Designing a minibinder against a bacterial PIN domain-containing protein

Target sequence: MQNVALIDSGPVVALFNTNDRFHKSTYKFIKSYKGSLFSSWPVVTEVVYLLSFSIDAQSDFLEWIERGSIQILDIQLEDLRYIKTRMKKYSDLSMDLADASLMCIAERQGIERIISIDSDFSIYKTLKGKFLQNLLKV

Starting binder sequence: SEEVERELERMERLYEEVFERKEELRAAIAAGQANKREELARLWHLANTIIIALLAGEPDSDFEAEYERIVAAGRRQ

Predicted starting complex, target first:
């Protein structure tokens, strides 16, 4: 019924950095995706940082968000206990705030699907012991 | 509509041409032609703008003219 997925910073950076080796595969996947996309403000901040080579690339990315292509959800102060616990649990994988925020949103919104280039999401478990299904095959 | 689909197909072909030109400029810059950096930056932005329009399904006929302006400006360097 709901066609909903999270999107991580990797695919978004690949989309707006045409030199990225995953650019073409990411573009084709996103073009074919017909559902809603969700992400988090920590992911937005990470993408802007990773596009710091070009103010125009950063602006183009923000324009894409402004057009409503991804719904960006907040992280609240009460989420920090969850986030700290998950970052500690996965510290060997260097789980960062952006990754933890996506897991937080997945738990809170009941989202089970993710678009990510990074294989670490095959390791991160929800509190119910389940993995998010990664839709992107690279 | 068929007209929108044809316009989007033209935009996709333009994107491919922009991408190819961008790759040529990257090679030229790597070979020492630093004067091509501004053209590369403008083509990069154009490529992103075309991608945004393609993903939205929104045709825009101004992209070809912008591409031609960028290339013409680069030839004058």
């Amino acid at each position: 019924m709901q066609n909903v997925a999270l999107i991580d910073s990797g695919p978004v950076v690949a989309l707006f950095n045409t030199n990225d080796r995953f650019h073409k595969s990411t573009y084709k996947f996103i073009k074919s995706y017909k559902g809603s996309l969700f992400s988090s403000w920590p992911v937005v901040t990470e993408v802007v940082y990773l596009l710091s080579f070009s103010i125009d690339a950063q602006s183009d990315f923000l324009e894409w968000i402004e057009r409503g292509s991804i719904q960006i959800l907040d992280i609240q102060l009460e989420d920090l206990r969850y986030i700290k616990t998950r970052m500690k649990k996965y510290s060997d994988l260097s789980m960062d705030l952006a990754d933890a925020s996506l897991m937080c949103i997945a738990e809170r919104q009941g989202i089970e699907r993710i678009i990510s280039i990074d294989s670490d999401f095959s390791i991160y478990k929800t509190l119910k012991g389940k993995f998010l299904q990664n839709l992107l095959k690279v | 509509s068929e007209e929108v689909e044809r316009e989007l197909e033209r935009m996709e072909r333009l994107y491919e041409e922009v991408f190819e030109r961008k790759e040529e400029l990257r090679a030229a810059i790597a070979a020492g032609q630093a004067n091509k950096r501004e053209e590369l930056a403008r083509l990069w932005h154009l490529a992103n703008t075309i991608i945004i329009a393609l993903l939205a399904g929104e045709p825009d006929s101004d992209f070809e003219a912008e591409y031609e302006r960028i290339v013409a400006a680069g030839r004058r360097q």

All structures and effects on binding described here are computed rather than measured, and they may be mistaken.

1. Problem: The binder's N48 lies against target F16 and hydrogen-bonds to D60, while its L55 nestles among target L15, Y27, I30, K31 and W64. What does N48H/L55A do on the binder's second helix? Solution: The variant ranks far lower than the start, which remains the best design so far. The model cannot place it reliably on the target. Histidine may fit poorly beside D60, and alanine probably leaves a hydrophobic gap, but this step cannot separate the two effects.

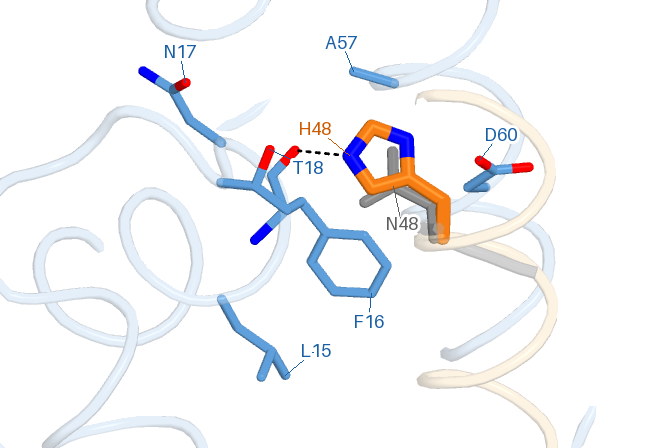
N48H near target F16 and D60, with the old side chain in gray, the new one in orange and target residues in blue. Each close-up shows one of several predicted models, with close polar atoms joined by dashes; the description keeps to bonds found in a majority of the models.

2. Problem: Y15, on the binder's first helix, hydrogen-bonds to target H23, and I52, on the second, touches target F16, D60, W64 and R67. How does Y15N/I52M fare? Solution: By the model, it is much less likely to bind, and it is dropped. No dependable bound structure emerges. Asparagine may be too short to reach H23, and flexible methionine may fill its space less snugly than branched isoleucine. Either or both could be responsible.

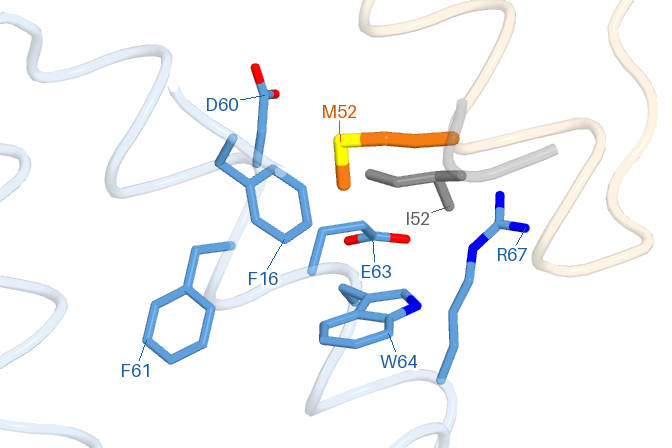
I52M among target F16, D60, W64 and R67, with the variant overlaid on the earlier design's pose.

3. Problem: A47, on the binder's second helix, only grazes target T18. What follows from A47L? Solution: This design ranks far higher and becomes the best design so far. Leucine rests against T18, and the binder's first helix gains contacts too: Y15 with target K24 and Y27, and F19 with target H23. The larger hydrophobic side chain probably fills space that alanine leaves empty, helping both helices settle onto the target.

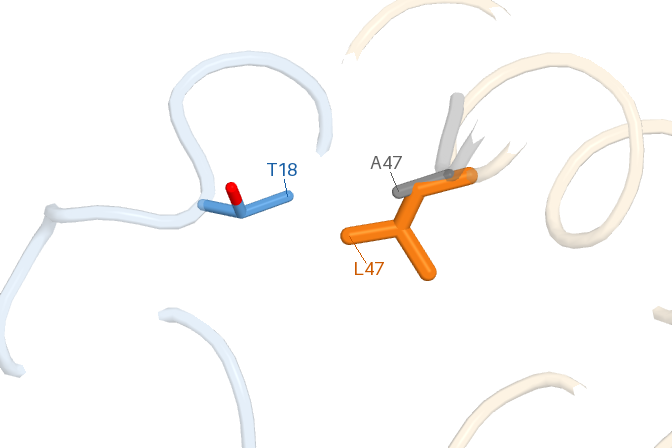
A47L beside target T18.

4. Problem: With A47L in place, binder Y15 hydrogen-bonds to target H23 and lies against K24 and Y27. What is the effect of Y15E? Solution: The ranking falls sharply, so tyrosine stays. The model finds no convincing way to dock the variant. Although glutamate could in principle pair with K24, it lacks the broad ring that seems to suit this patch.

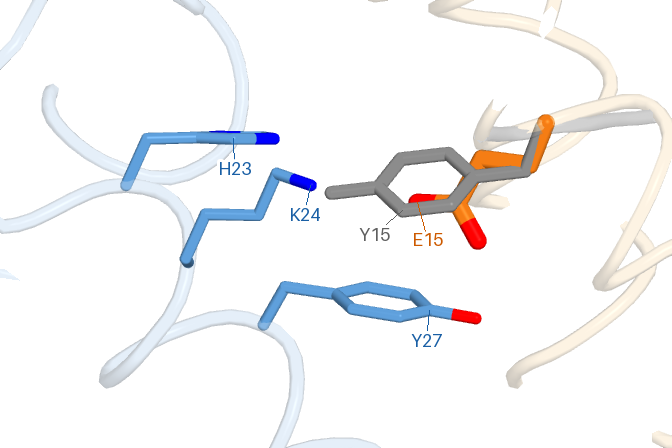
Y15E near target H23, K24 and Y27, with the variant superimposed on the earlier design's pose.

5. Problem: On the binder's first helix, E16 forms a salt bridge with target K24, and K22 hydrogen-bonds to target loop residues T18 and N19. Where does E16Y/K22S rank? Solution: Far lower than the best design so far, and neither mutation is kept. Its placement is too uncertain for contacts to be read. Tyrosine cannot form the salt bridge and serine probably falls short of the loop, though the share due to each is unknown.

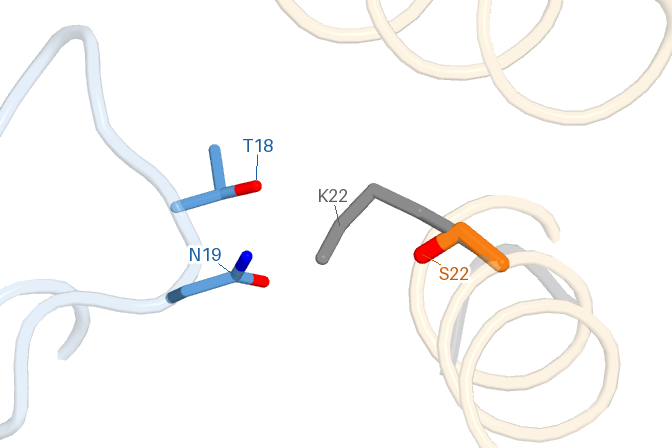
K22S near target T18 and N19, with the variant set onto the earlier design's pose.

6. Problem: The ring of F19, on the binder's first helix, sits against target H23 and K24. What happens with F19L? Solution: The ranking is essentially unchanged, and the best design so far keeps phenylalanine. Leucine still touches K24 but loses H23, and binder R26 gives up a hydrogen bond to target N19. A fairly large aliphatic side chain appears to serve about as well as a ring here.

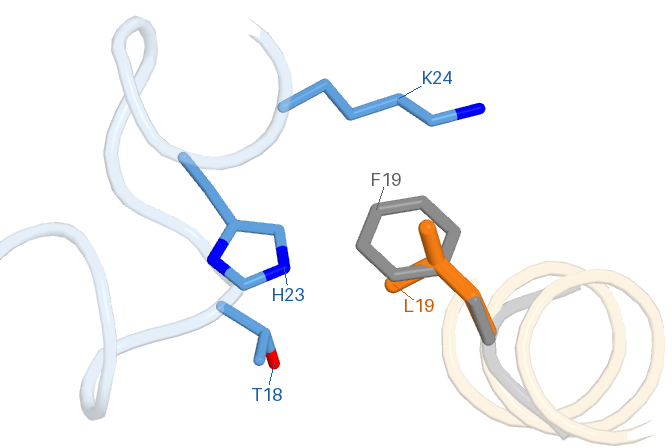
F19L alongside target T18, H23 and K24.

7. Problem: I51, on the binder's second helix, presses against target L15 and Y27. How does the model respond to I51F? Solution: It rates the variant much less likely to bind, so isoleucine is retained. No trustworthy arrangement of the two chains is found. Both side chains are hydrophobic, which points to shape as the cause: a bulky, rigid ring may not fit the available space.

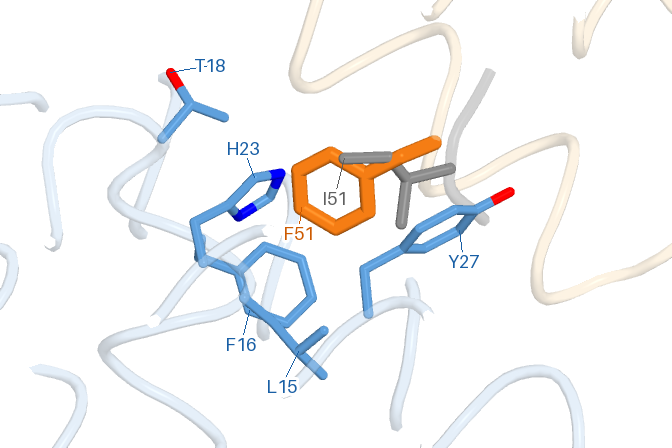
I51F with target L15, F16, T18, H23 and Y27.

8. Problem: Binder E12 touches and hydrogen-bonds to target Y27 and forms a salt bridge with K31, while binder E16 pairs with target K24. What comes of E12H/E16D? Solution: The pair ranks far lower and is set aside. Histidine keeps the hydrogen bond and touches K31, but without the salt bridge. Aspartate still pairs with K24, although binder Y15 loses contact with that lysine. The missing charge pair may contribute, but these modest changes do not fully explain so large a fall.

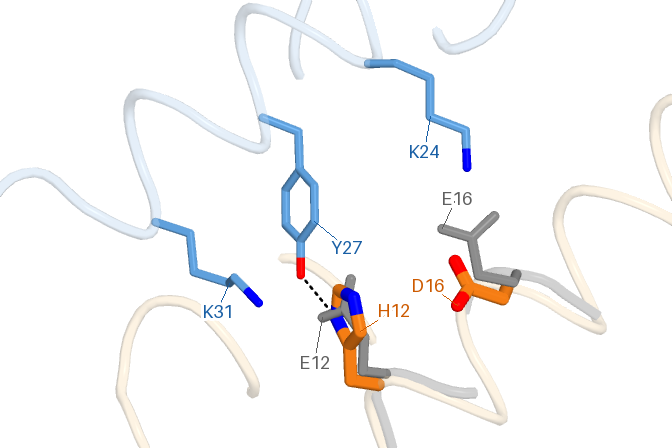
E12H/E16D opposite target K24, Y27 and K31.

9. Problem: Binder F19 still lies against target H23 and K24. How does F19V compare? Solution: Valine makes the design less likely to bind, by the model, and is not adopted. It has no lasting contact with the target. Together with step 6, this suggests that reach matters: leucine is long enough to meet K24, whereas valine is not. Valine is also generally less comfortable in a helix.

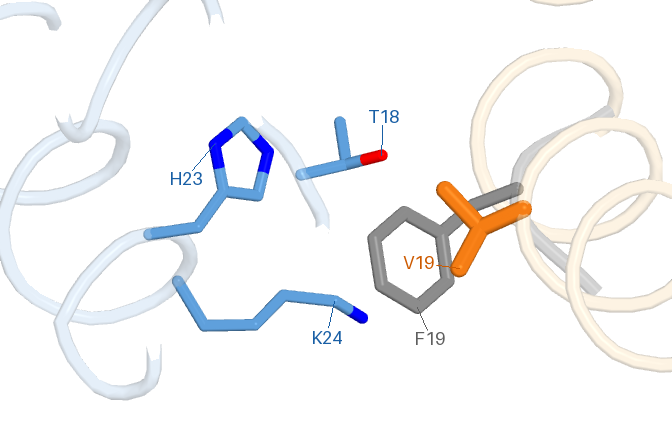
F19V with target T18, H23 and K24.

10. Problem: Binder Y15 contacts target H23, K24 and Y27, and binder K22 hydrogen-bonds to target T18 and N19. What does Y15W/K22S bring? Solution: A much lower rank, which leaves the best design so far unchanged. The model does not settle on a bound structure. Tryptophan is aromatic but bulkier than tyrosine and lacks its hydroxyl. K22S also appears in step 5, which casts suspicion on it, but neither step tests it alone.

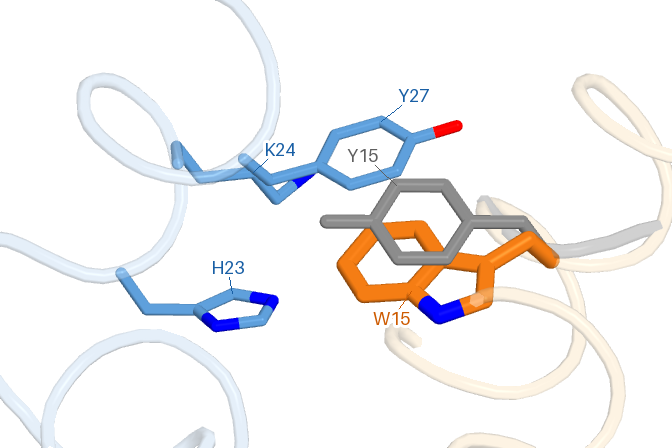
Y15W near target H23, K24 and Y27, with the variant overlaid on the earlier design's pose.

11. Problem: On the binder's second helix, T49 has no consistent contact with the target, and L54 only brushes target Y27. What is the result of T49R/L54V? Solution: It ranks higher, and both mutations join A47L in the best design so far. Arginine just reaches target D60, and valine rests against K31. Binder E12 shifts its packing from Y27 to K31, while binder H45 and I52 gain contacts with target D56 and E63, respectively. A positive charge may suit this acidic patch, and the smaller valine may allow closer seating, but neither can be credited separately.

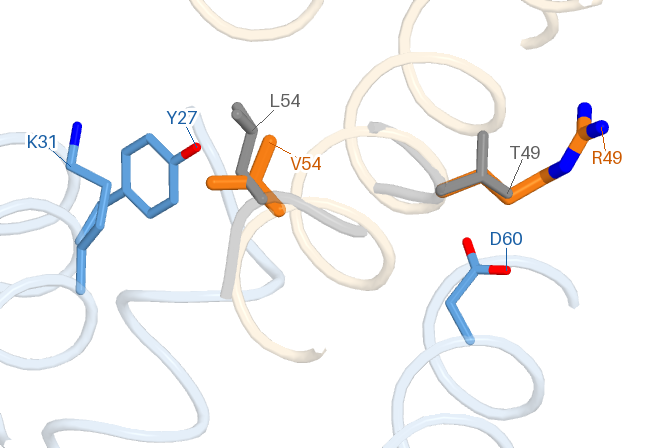
T49R/L54V with target Y27, K31 and D60.

12. Problem: In the updated design, binder Y15 hydrogen-bonds to target H23 and leans on Y27. What does Y15N do by itself? Solution: The model judges it less likely to bind, and tyrosine stays. Asparagine loses the hydrogen bond and scarcely reaches Y27, and the salt bridge from binder E16 to target K24 disappears. Tyrosine's length and ring probably support this group of contacts. The fall is milder than in step 2, but the surrounding design also differs, so the gap cannot be assigned to I52M.

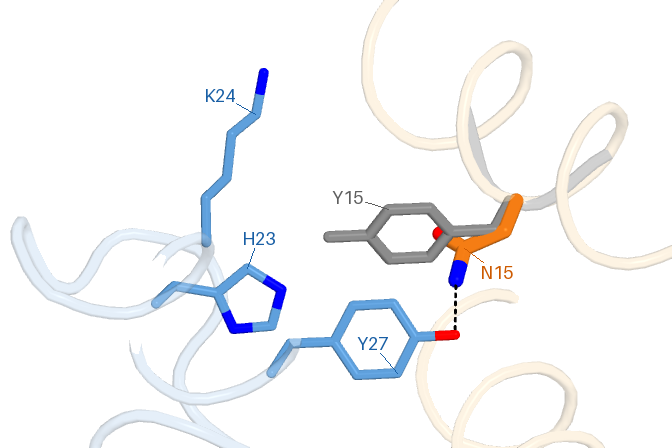
Y15N beside target H23, K24 and Y27.

13. Problem: Binder L55 occupies the largely hydrophobic patch formed by target L15, Y27, I30, K31 and W64. How does L55F rank? Solution: It ranks lower, so leucine remains. Phenylalanine touches the same target residues. Elsewhere, binder K22 gains packing against target T18, and binder E12 loses its hydrogen bond to target Y27. The larger ring may nudge its neighbors out of position, since having the same partners does not guarantee the same fit.

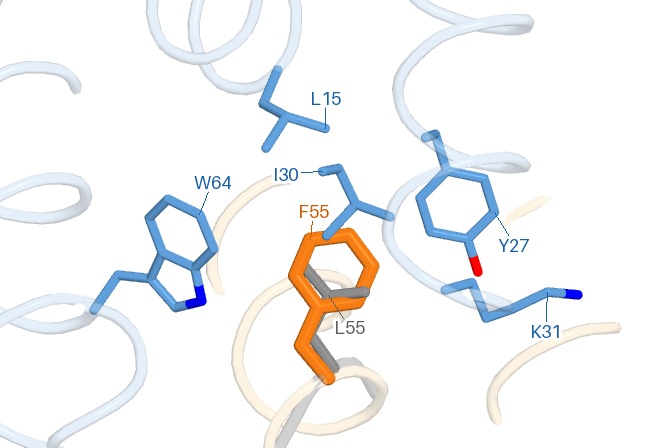
L55F amid target L15, Y27, I30, K31 and W64.

14. Problem: Binder N48 sits against target F16 and D60 and hydrogen-bonds to the latter. What changes with N48M? Solution: Binding becomes less likely, by the model, and the mutation is discarded. Methionine touches target D56, A57 and D60, but gives up F16 and the hydrogen bond. Binder W44 also loses a hydrogen bond to the backbone of F16, and binder I52 loses target E63. The site seems to prefer a compact polar amide, which is consistent with step 1.

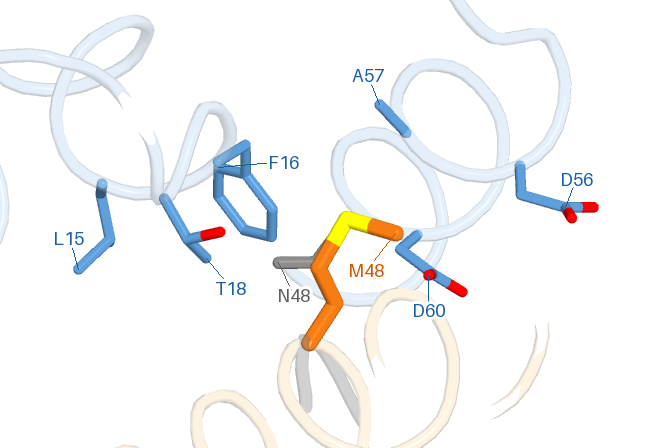
N48M near target F16, D56, A57 and D60.

15. Problem: Binder E12 hydrogen-bonds to target Y27 and lies along K31, forming a salt bridge with it. Where does E12Y leave the design? Solution: Lower in the ranking, so glutamate is kept. Tyrosine touches both Y27 and K31 but makes neither polar interaction. The salt bridge from binder E16 to target K24 also goes, as does the hydrogen bond from binder W44 to target F16. As in step 8, packing against K31 appears to be a poor substitute for a negative charge.

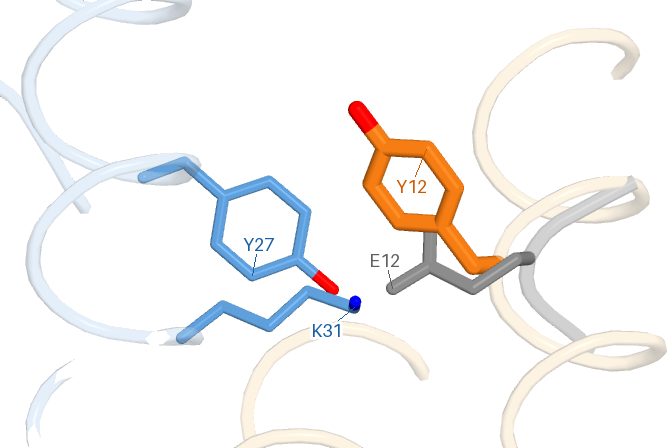
E12Y next to target Y27 and K31.

16. Problem: Binder K22 hydrogen-bonds to target T18 and N19, and binder L55 contacts target L15, Y27, I30, K31 and W64. How does K22T/L55Q turn out? Solution: It ranks lower and is not carried forward. Threonine hardly reaches T18, although binder F19 and R26 pick up contacts there. Glutamine touches I30 and W64 and hydrogen-bonds to target W64 and S69, but leaves the rest of the patch. Binder E12 loses its bond to Y27, and binder W44 loses T18 and N19. The new hydrogen bonds apparently fail to repay these losses, with either mutation possibly responsible.

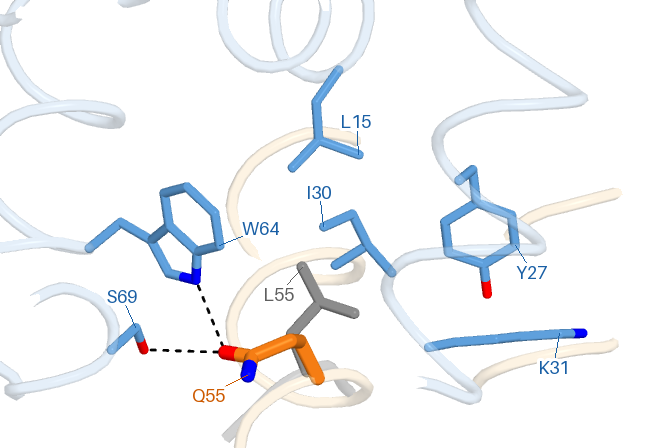
L55Q among target L15, Y27, I30, K31, W64 and S69.

17. Problem: W44, on the binder's second helix, lies against target N17, N19 and F53 and hydrogen-bonds to T18 and the backbone of F16. What does W44E do? Solution: The variant is more likely to bind, by the model, and becomes the best design so far. Glutamate trades those contacts for a hydrogen bond to N19, and binder K22 gains one to the backbone of target T18. A smaller polar side chain may suit this polar loop, though the contacts alone do not explain why the trade pays off.

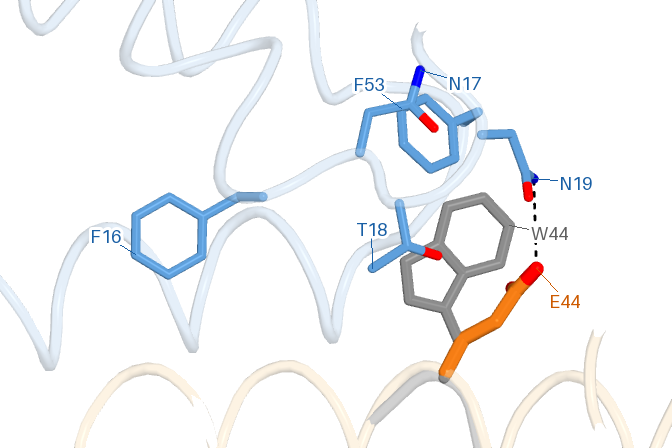
W44E with target F16, N17, T18, N19 and F53.

The best design overall carries W44E/A47L/T49R/L54V. It ranks far higher than the start, and its interface is predicted with confidence.

Final binder sequence: SEEVERELERMERLYEEVFERKEELRAAIAAGQANKREELARLEHLLNRIIIAVLAGEPDSDFEAEYERIVAAGRRQ

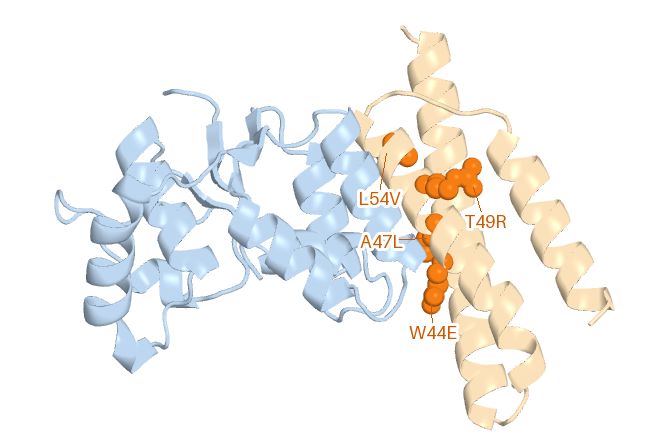
The whole final complex, with the target in pale blue, the binder in pale orange and side chains that differ from the start as orange spheres.

For this target, the predictions favor an aliphatic center on the binder's second helix. I51 and L55 cover the patch around target L15 and Y27, I52 meets target F16 and W64, and leucine at position 47, against target T18, gives the largest predicted gain. Polar residues border this center, with binder H45 and N48 bonding to target D60, binder E44 to target N19, and binder E58 pairing with target R67. Binder R49 and V54 are favored as a pair.

On the first helix, the predictions favor glutamate at position 12 for target Y27 and K31, tyrosine at 15 for target H23 and Y27, and phenylalanine or leucine at 19 for target K24. Binder E16 and K22 also seem worth keeping, although they are only changed alongside other mutations. The changes to avoid, by the model, are phenylalanine at 51 or 55, methionine at 48, shorter polar residues at 15, valine at 19 and loss of the negative charge at 12.